Side-chain changes in a minibinder against UPF0102 protein FP828_01790

The target is the bacterial UPF0102 protein FP828_01790: MVSEKRISGNLAEDKACSFLEEQGFKIICRNFAVRLGEIDIIAADGEELCFIEVKSSKGGFLPPELKVNKIKQRKIIKTASIYMGKEGKSFNSFRFDVIAFDRGEIRYYRDAFTADI

The starting binder is: SEMERRLRTQARLLRERPSEAVFNEALEVWGEAFDYMEEDPEVRRLVREVTQLFKEVQRLLRRAQ

The predicted pose of the binder on its target:
């Protein structure tokens, strides 16, 4: 039997992966973690490597202007640099995306944050 | 600053001598540089520059495979 805590987190990521696969993405890795941080989903969108953060609000409203804060962005970017040292040469480019669940509806923000912010 | 100098070195190497070794070393400096971005506008500018260079070098290294 799966715990309530585990169900909440896993369901959002499972739904995000299914959504991405329906869009033609190939899921490479989930929950890639290092000491400095973690990335929820690493996926290929054709020749582009995508580092994807999944956000959800349990029982609440996610405001449309909600963003990944700068501290979290830096952790994701540092974690991605470690991954790219291993696998980045197999791709033509990379980006950072966000999938947010807002009242049961999925919202996908392509290129949600980059080093230029 | 020291991070500015490190980033400039990596940007130059990525432009002039793109290679797998340069790409990997530049990734280390780039990842570290994010800690300095809010306090140092020149680091922020250089991080943006190096980020674009990574994408160019990724394409070059992939074609060489």
């Amino acid at each position: 039997m799966v715990s309530e805590k585990r169900i909440s987190g896993n369901l959002a990521e499972d739904k995000a992966c299914s959504f991405l696969e329906e869009q033609g993405f190939k899921i490479i890795c989930r929950n890639f973690a290092v000491r400095l941080g973690e990335i929820d989903i690493i996926a290929a969108d054709g020749e582009e490597l995508c580092f994807i953060e999944v956000k959800s609000s349990k029982g609440g409203f996610l405001p449309p202007e909600l963003k990944v804060n700068k501290i979290k962005q830096r952790k994701i970017i540092k974690t991605a640099s470690i991954y790219m040292g291993k696998e980045g040469k197999s791709f033509n480019s990379f980006r950072f995306d966000v999938i947010a669940f807002d009242r049961g509806e999925i919202r996908y923000y392509r290129d949600a944050f980059t080093a230029d912010i | 600053s020291e991070m500015e100098r490190r980033l400039r070195t990596q940007a130059r190497l990525l432009r002039e001598r793109p290679s797998e070794a340069v790409f990997n070393e530049a990734l280390e400096v780039w990842g570290e540089a994010f800690d300095y971005m809010e306090e140092d506008p020149e680091v922020r500018r250089l991080v943006r520059e190096v980020t674009q260079l990574f994408k160019e070098v990724q394409r070059l290294l992939r074609r060489a495979q």

All structures and binding effects here are computed estimates that experiments would have to confirm.

The first mutant carries D35I, in the binder's second helix, where D35 forms a salt bridge with target K78. Probably, D35I leaves the binder holding the target less tightly. No reliable pose emerges, but isoleucine cannot pair with a lysine's charge, which may explain the loss.

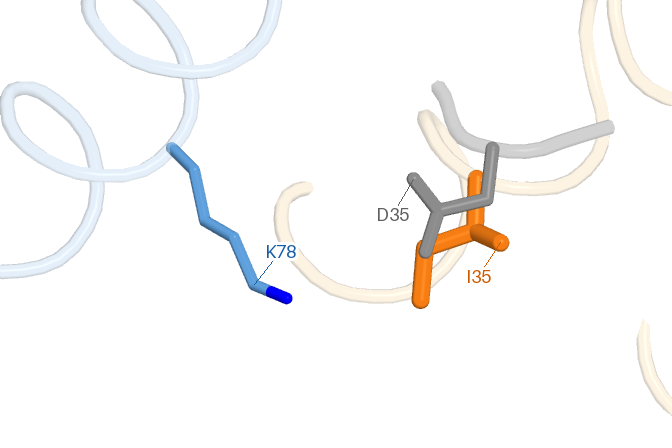
D35I beside target K78, with the old side chain gray, the new one orange and target residues blue. These views use one predicted model apiece and draw its polar contacts as dashes; the description keeps to bonds found in a majority of the models.

R62G alters the third helix, where R62 packs against target E47, S90 and F91, forms a salt bridge with E47, and hydrogen-bonds to N92 and the S90 backbone. The change is predicted to weaken binding. The complex is uncertain, though glycine has no side chain to replace those contacts.

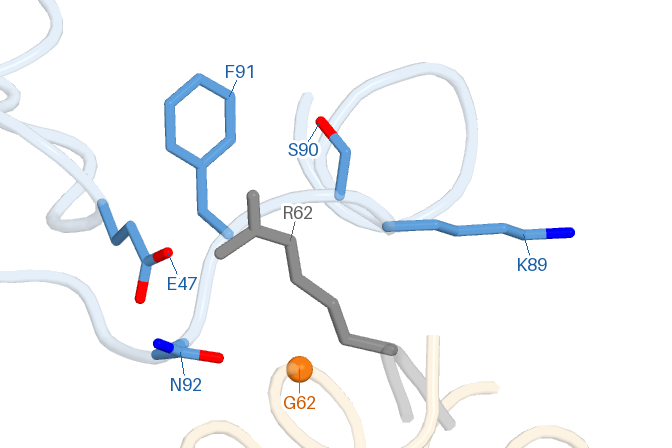
R62G with target E47 and K89 through N92.

R62A replaces the same arginine, the partner of target E47. This mutant is expected to underperform the running best, still the starting design. It too lacks a dependable pose. Since alanine suits a helix, lost contacts explain both results better than glycine's flexibility does.

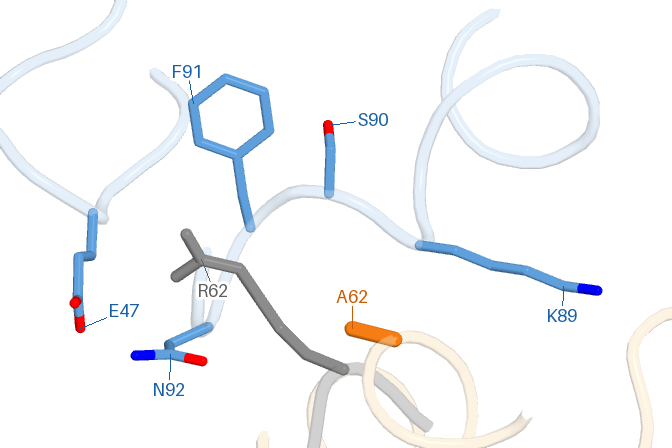
R62A with target E47 and K89 through N92.

R48L changes a third-helix arginine that only grazes target A115. Incorporating it is predicted to reduce affinity. The mutant cannot be placed with confidence, and so faint a contact does not explain the result.

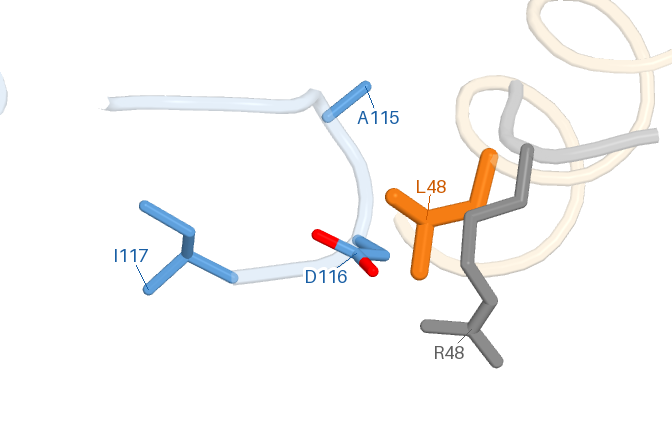
R48L with target A115, D116 and I117.

F34I sits in the second helix, where F34 rests against target I77 and makes a backbone hydrogen bond to target R74. Predicted affinity for the target: greatly improved. I34 packs against R74, I77 and K78 of the target, suggesting that a compact, branched side chain fits this helical surface better than a ring. Binder W30 also gains target A115, and binder M37 gains target A115 and D116. This becomes the running best.

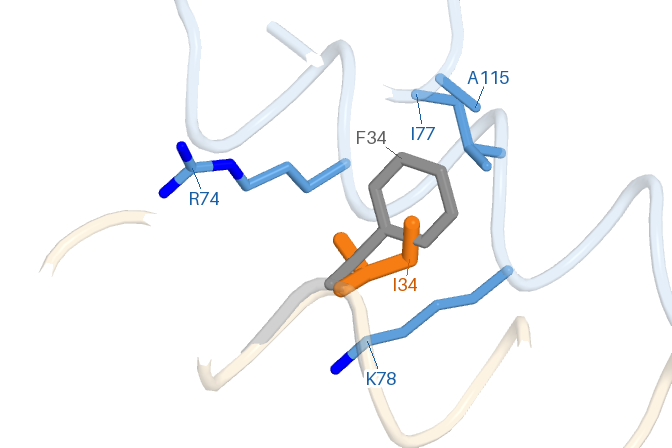
F34I with target R74, I77, K78 and A115.

Here W30V/R59Y/Q65E is examined. Binder W30 lies against target I77, S81, M84, F94 and A115, R59 meets target N92, and the terminal Q65 brushes target K89. Computed binding is sharply diminished, with no trustworthy pose. Losing the broad tryptophan surface is a plausible cause, but the changes are not separated.

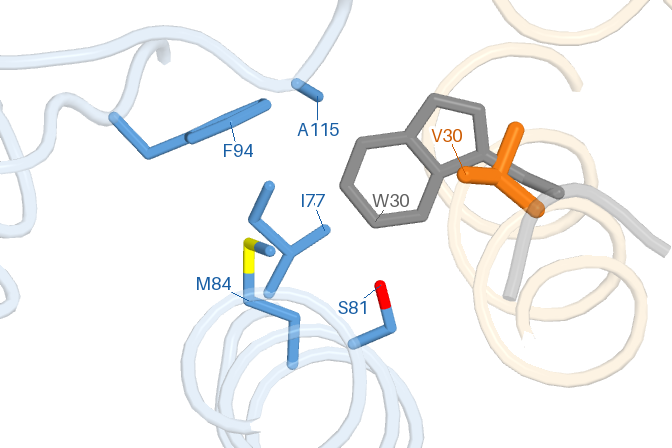
W30V with target I77, S81, M84, F94 and A115.

R62H replaces the arginine that links target E47 with target S90, F91 and N92. Probably, it leaves the binder attached far less tightly. H62 keeps F91 and the S90 backbone bond but loses E47 and N92, while binder V47, T51 and K55 also lose contacts. The shorter side chain may leave the third helix poorly seated.

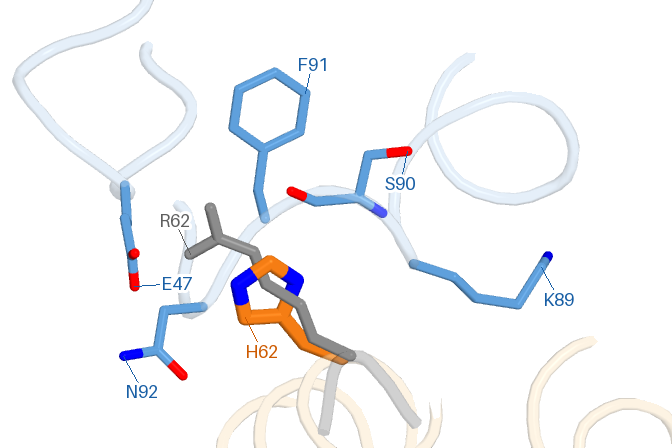
R62H with target E47 and K89 through N92.

Next comes N24K/M37V/R59A. In the second helix, N24 hydrogen-bonds to target K89 and M37 touches target A115 and D116; in the third, R59 touches target N92. Together the changes improve predicted binding and are carried forward. K24 skims target G85, V37 packs against target D116 and I117, and A59 hardly reaches N92. Binder F23 gains target G88, while binder R44 loses its backbone bonds to target D116 and I117 but escapes the like charge of target R74. Better packing or less repulsion could be responsible, and no single change can take the credit.

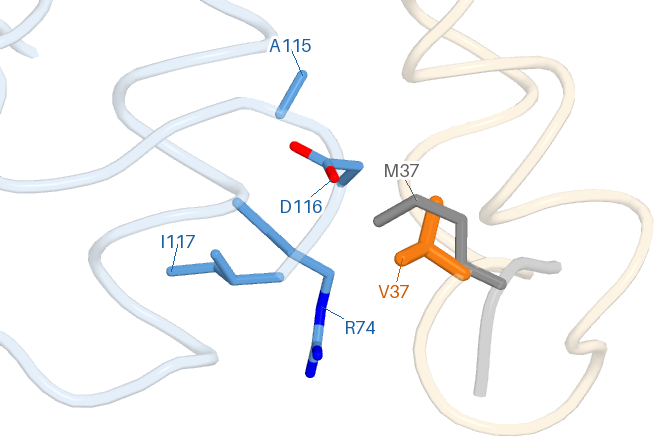
M37V with target R74, A115, D116 and I117.

L27N/W30I/D35E alters the second helix, where L27 lies on target S81 and M84, W30 covers the patch around target I77 and F94, and D35 pairs with target K78. The mutant is predicted to fall far short of the running best. Its placement is unresolved. Reduced hydrophobic surface is a likely cause, although the longer acid could also contribute.

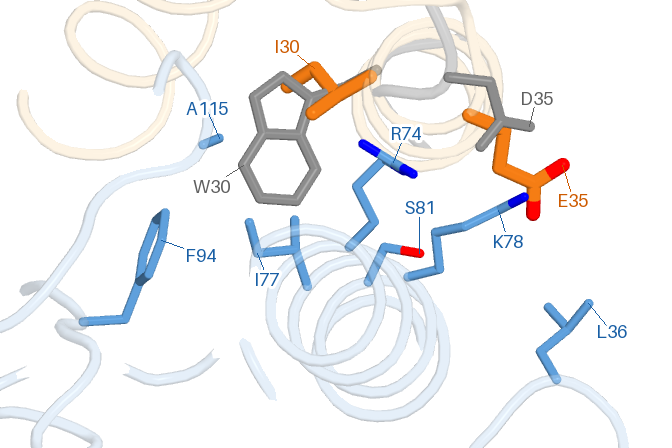
W30I and D35E, laid onto the earlier design's pose, with target residues including I77, K78, S81 and F94.

K55L replaces a third-helix lysine that lies along target strand residues S93 and F94 and hydrogen-bonds to the F94 backbone. Incorporating it is expected to reduce affinity steeply. No convincing pose results; leucine's side chain cannot donate a hydrogen bond, which may matter beside this strand.

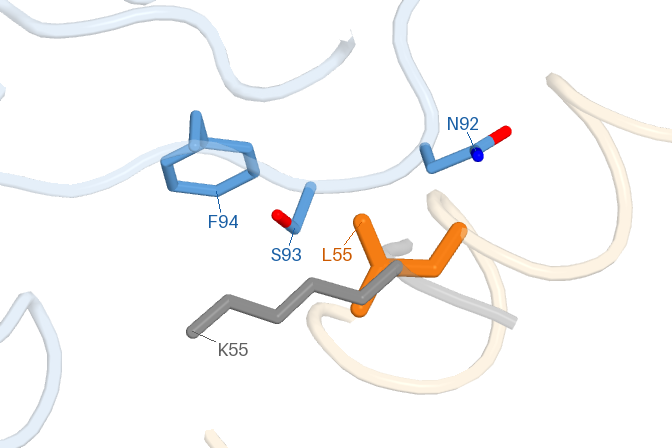
K55L with target N92, S93 and F94.

R62H is now made in the current running best, where R62 contacts target E47, S90 and F91 but has no hydrogen bond to target N92. Predicted affinity: roughly maintained, and arginine stays. This time H62 hydrogen-bonds to E47 as well as the S90 backbone, and packs against S90, F91 and N92. Binder Q58 and Q65 gain contacts, though binder F54 loses target F94. Reaching E47 may be why histidine is tolerated in this background.

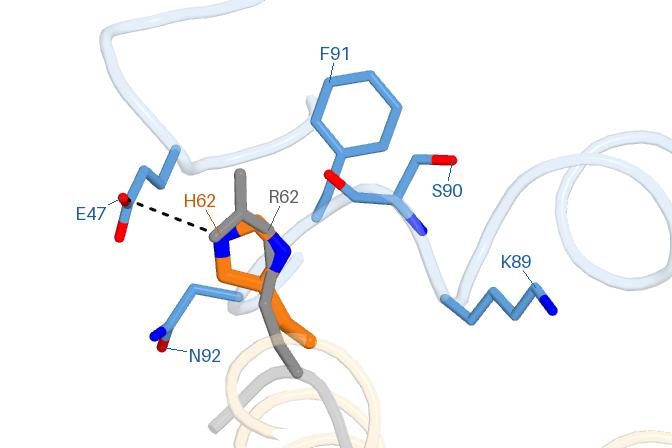
R62H with target E47 and K89 through N92.

Here G31W is examined, at a second-helix glycine in marginal contact with target K78 and S81. Modelled binding is greatly diminished. No pose is reliable, but a bulky ring probably lacks room where the binder and target helices meet.

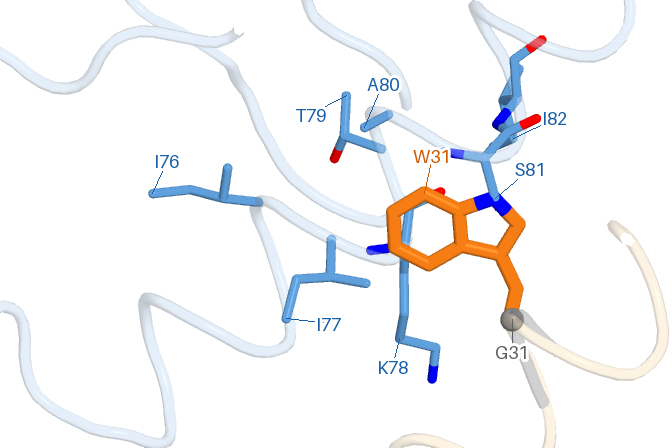
G31W, laid onto the earlier design's pose, with target I76 through I82.

I34V trims a side chain that now touches target R74, I77, K78 and A115. Probably, it leaves the binder gripping the target more tightly, and it joins the running best. V34 gives up I77 but keeps the others, while binder W30 gains target F96. The smaller residue may let the neighboring tryptophan settle further in.

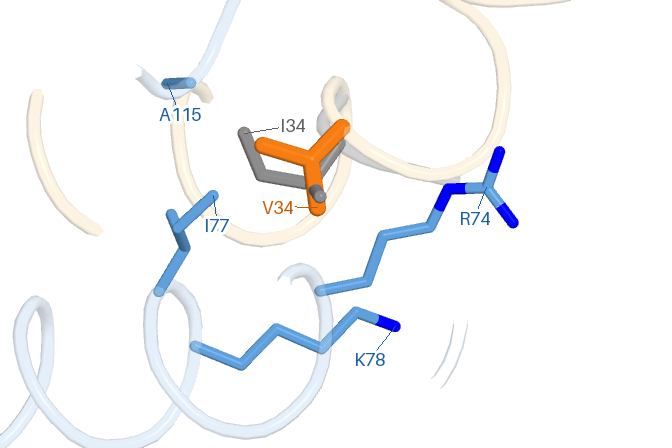
I34V with target R74, I77, K78 and A115.

D35W replaces the aspartate paired with target K78. It greatly weakens predicted binding. W35 packs against target L36, K78 and I82 and hydrogen-bonds to target S81, but the binder shifts. Despite some new contacts elsewhere, its E20, F23 and K24 leave target K89, G88 and G85, respectively. As with D35I, an uncharged residue seems a poor substitute for the salt bridge.

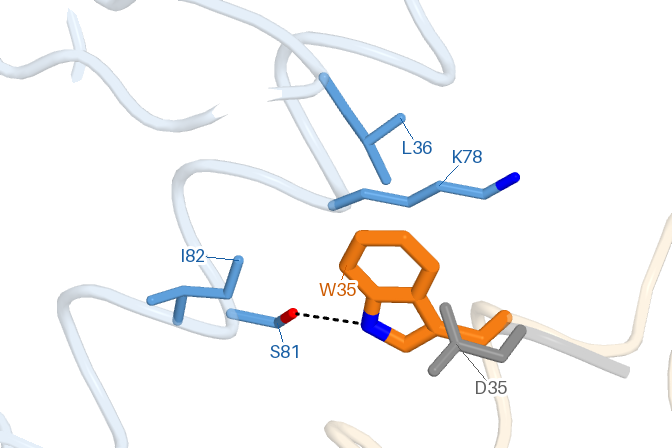
D35W, with the old binder laid onto the new pose, beside target L36, K78, S81 and I82.

E38D shortens a second-helix acid that forms a salt bridge with target R74. This mutant about matches the running best in computed binding and is not kept. D38 pairs with both K70 and R74 of the target, binder R44 regains its backbone bonds to the target, and binder V37 loses target D116. Either acid appears to serve.

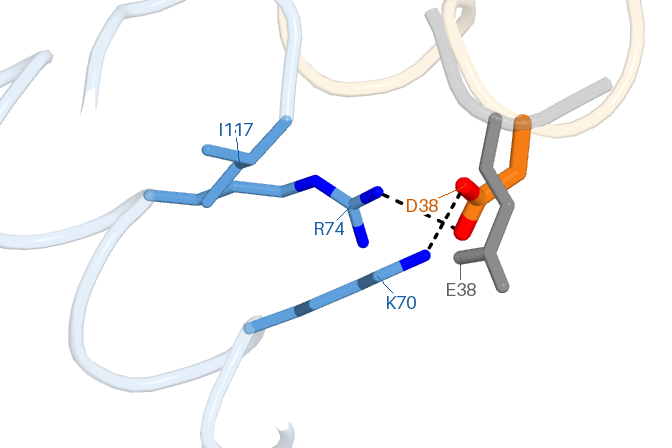
E38D with target K70, R74 and I117.

Q58K changes a third-helix glutamine that hydrogen-bonds to the target G88 backbone and touches target N92 and S93. Incorporating it is predicted to lower affinity substantially. K58 packs only against target F91, and binder E20, F23 and W30 lose target K89, G88 and F96, respectively. The glutamine's hydrogen bond may help position both helices.

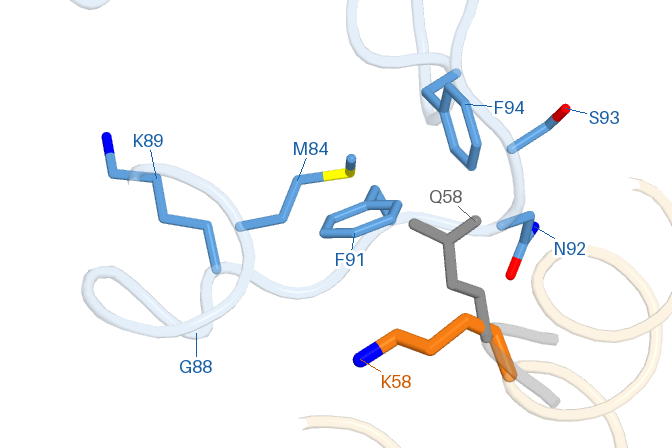
Q58K with target residues including G88, F91, N92 and S93.

The best design overall carries N24K/F34V/M37V/R59A and is predicted to bind far better than the start, with a confidently modelled interface: SEMERRLRTQARLLRERPSEAVFKEALEVWGEAVDYVEEDPEVRRLVREVTQLFKEVQALLRRAQ

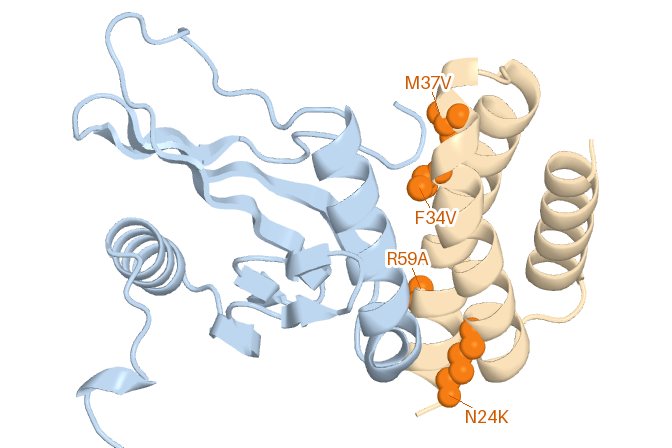
The final complex, with the target pale blue, the binder pale orange and the side chains that differ from the start as orange spheres.

Against this target, the predictions favor a hydrophobic center with charged and polar contacts around it. On the binder's second helix, L27 and W30 cover target S81 and M84, and W30 extends to target I77, F94, F96 and A115, although neither is tested alone. Binder position 34 does best with a small branched residue, valine ahead of isoleucine and both well ahead of phenylalanine. The target's basic helix favors binder acids: aspartate at 35 for K78, and either acid at 38 for R74. Binder K24, V37 and A59 are supported only as a group.

On the third helix, the predictions favor K55 and Q58, which bond to the target backbone, along with R48, which pairs with target D116 in the final model. Position 62 favors a side chain that reaches target E47, most dependably arginine. They argue against tryptophan at 31, hydrophobic replacements at 35, 48 or 55, lysine at 58, and very small residues at 62.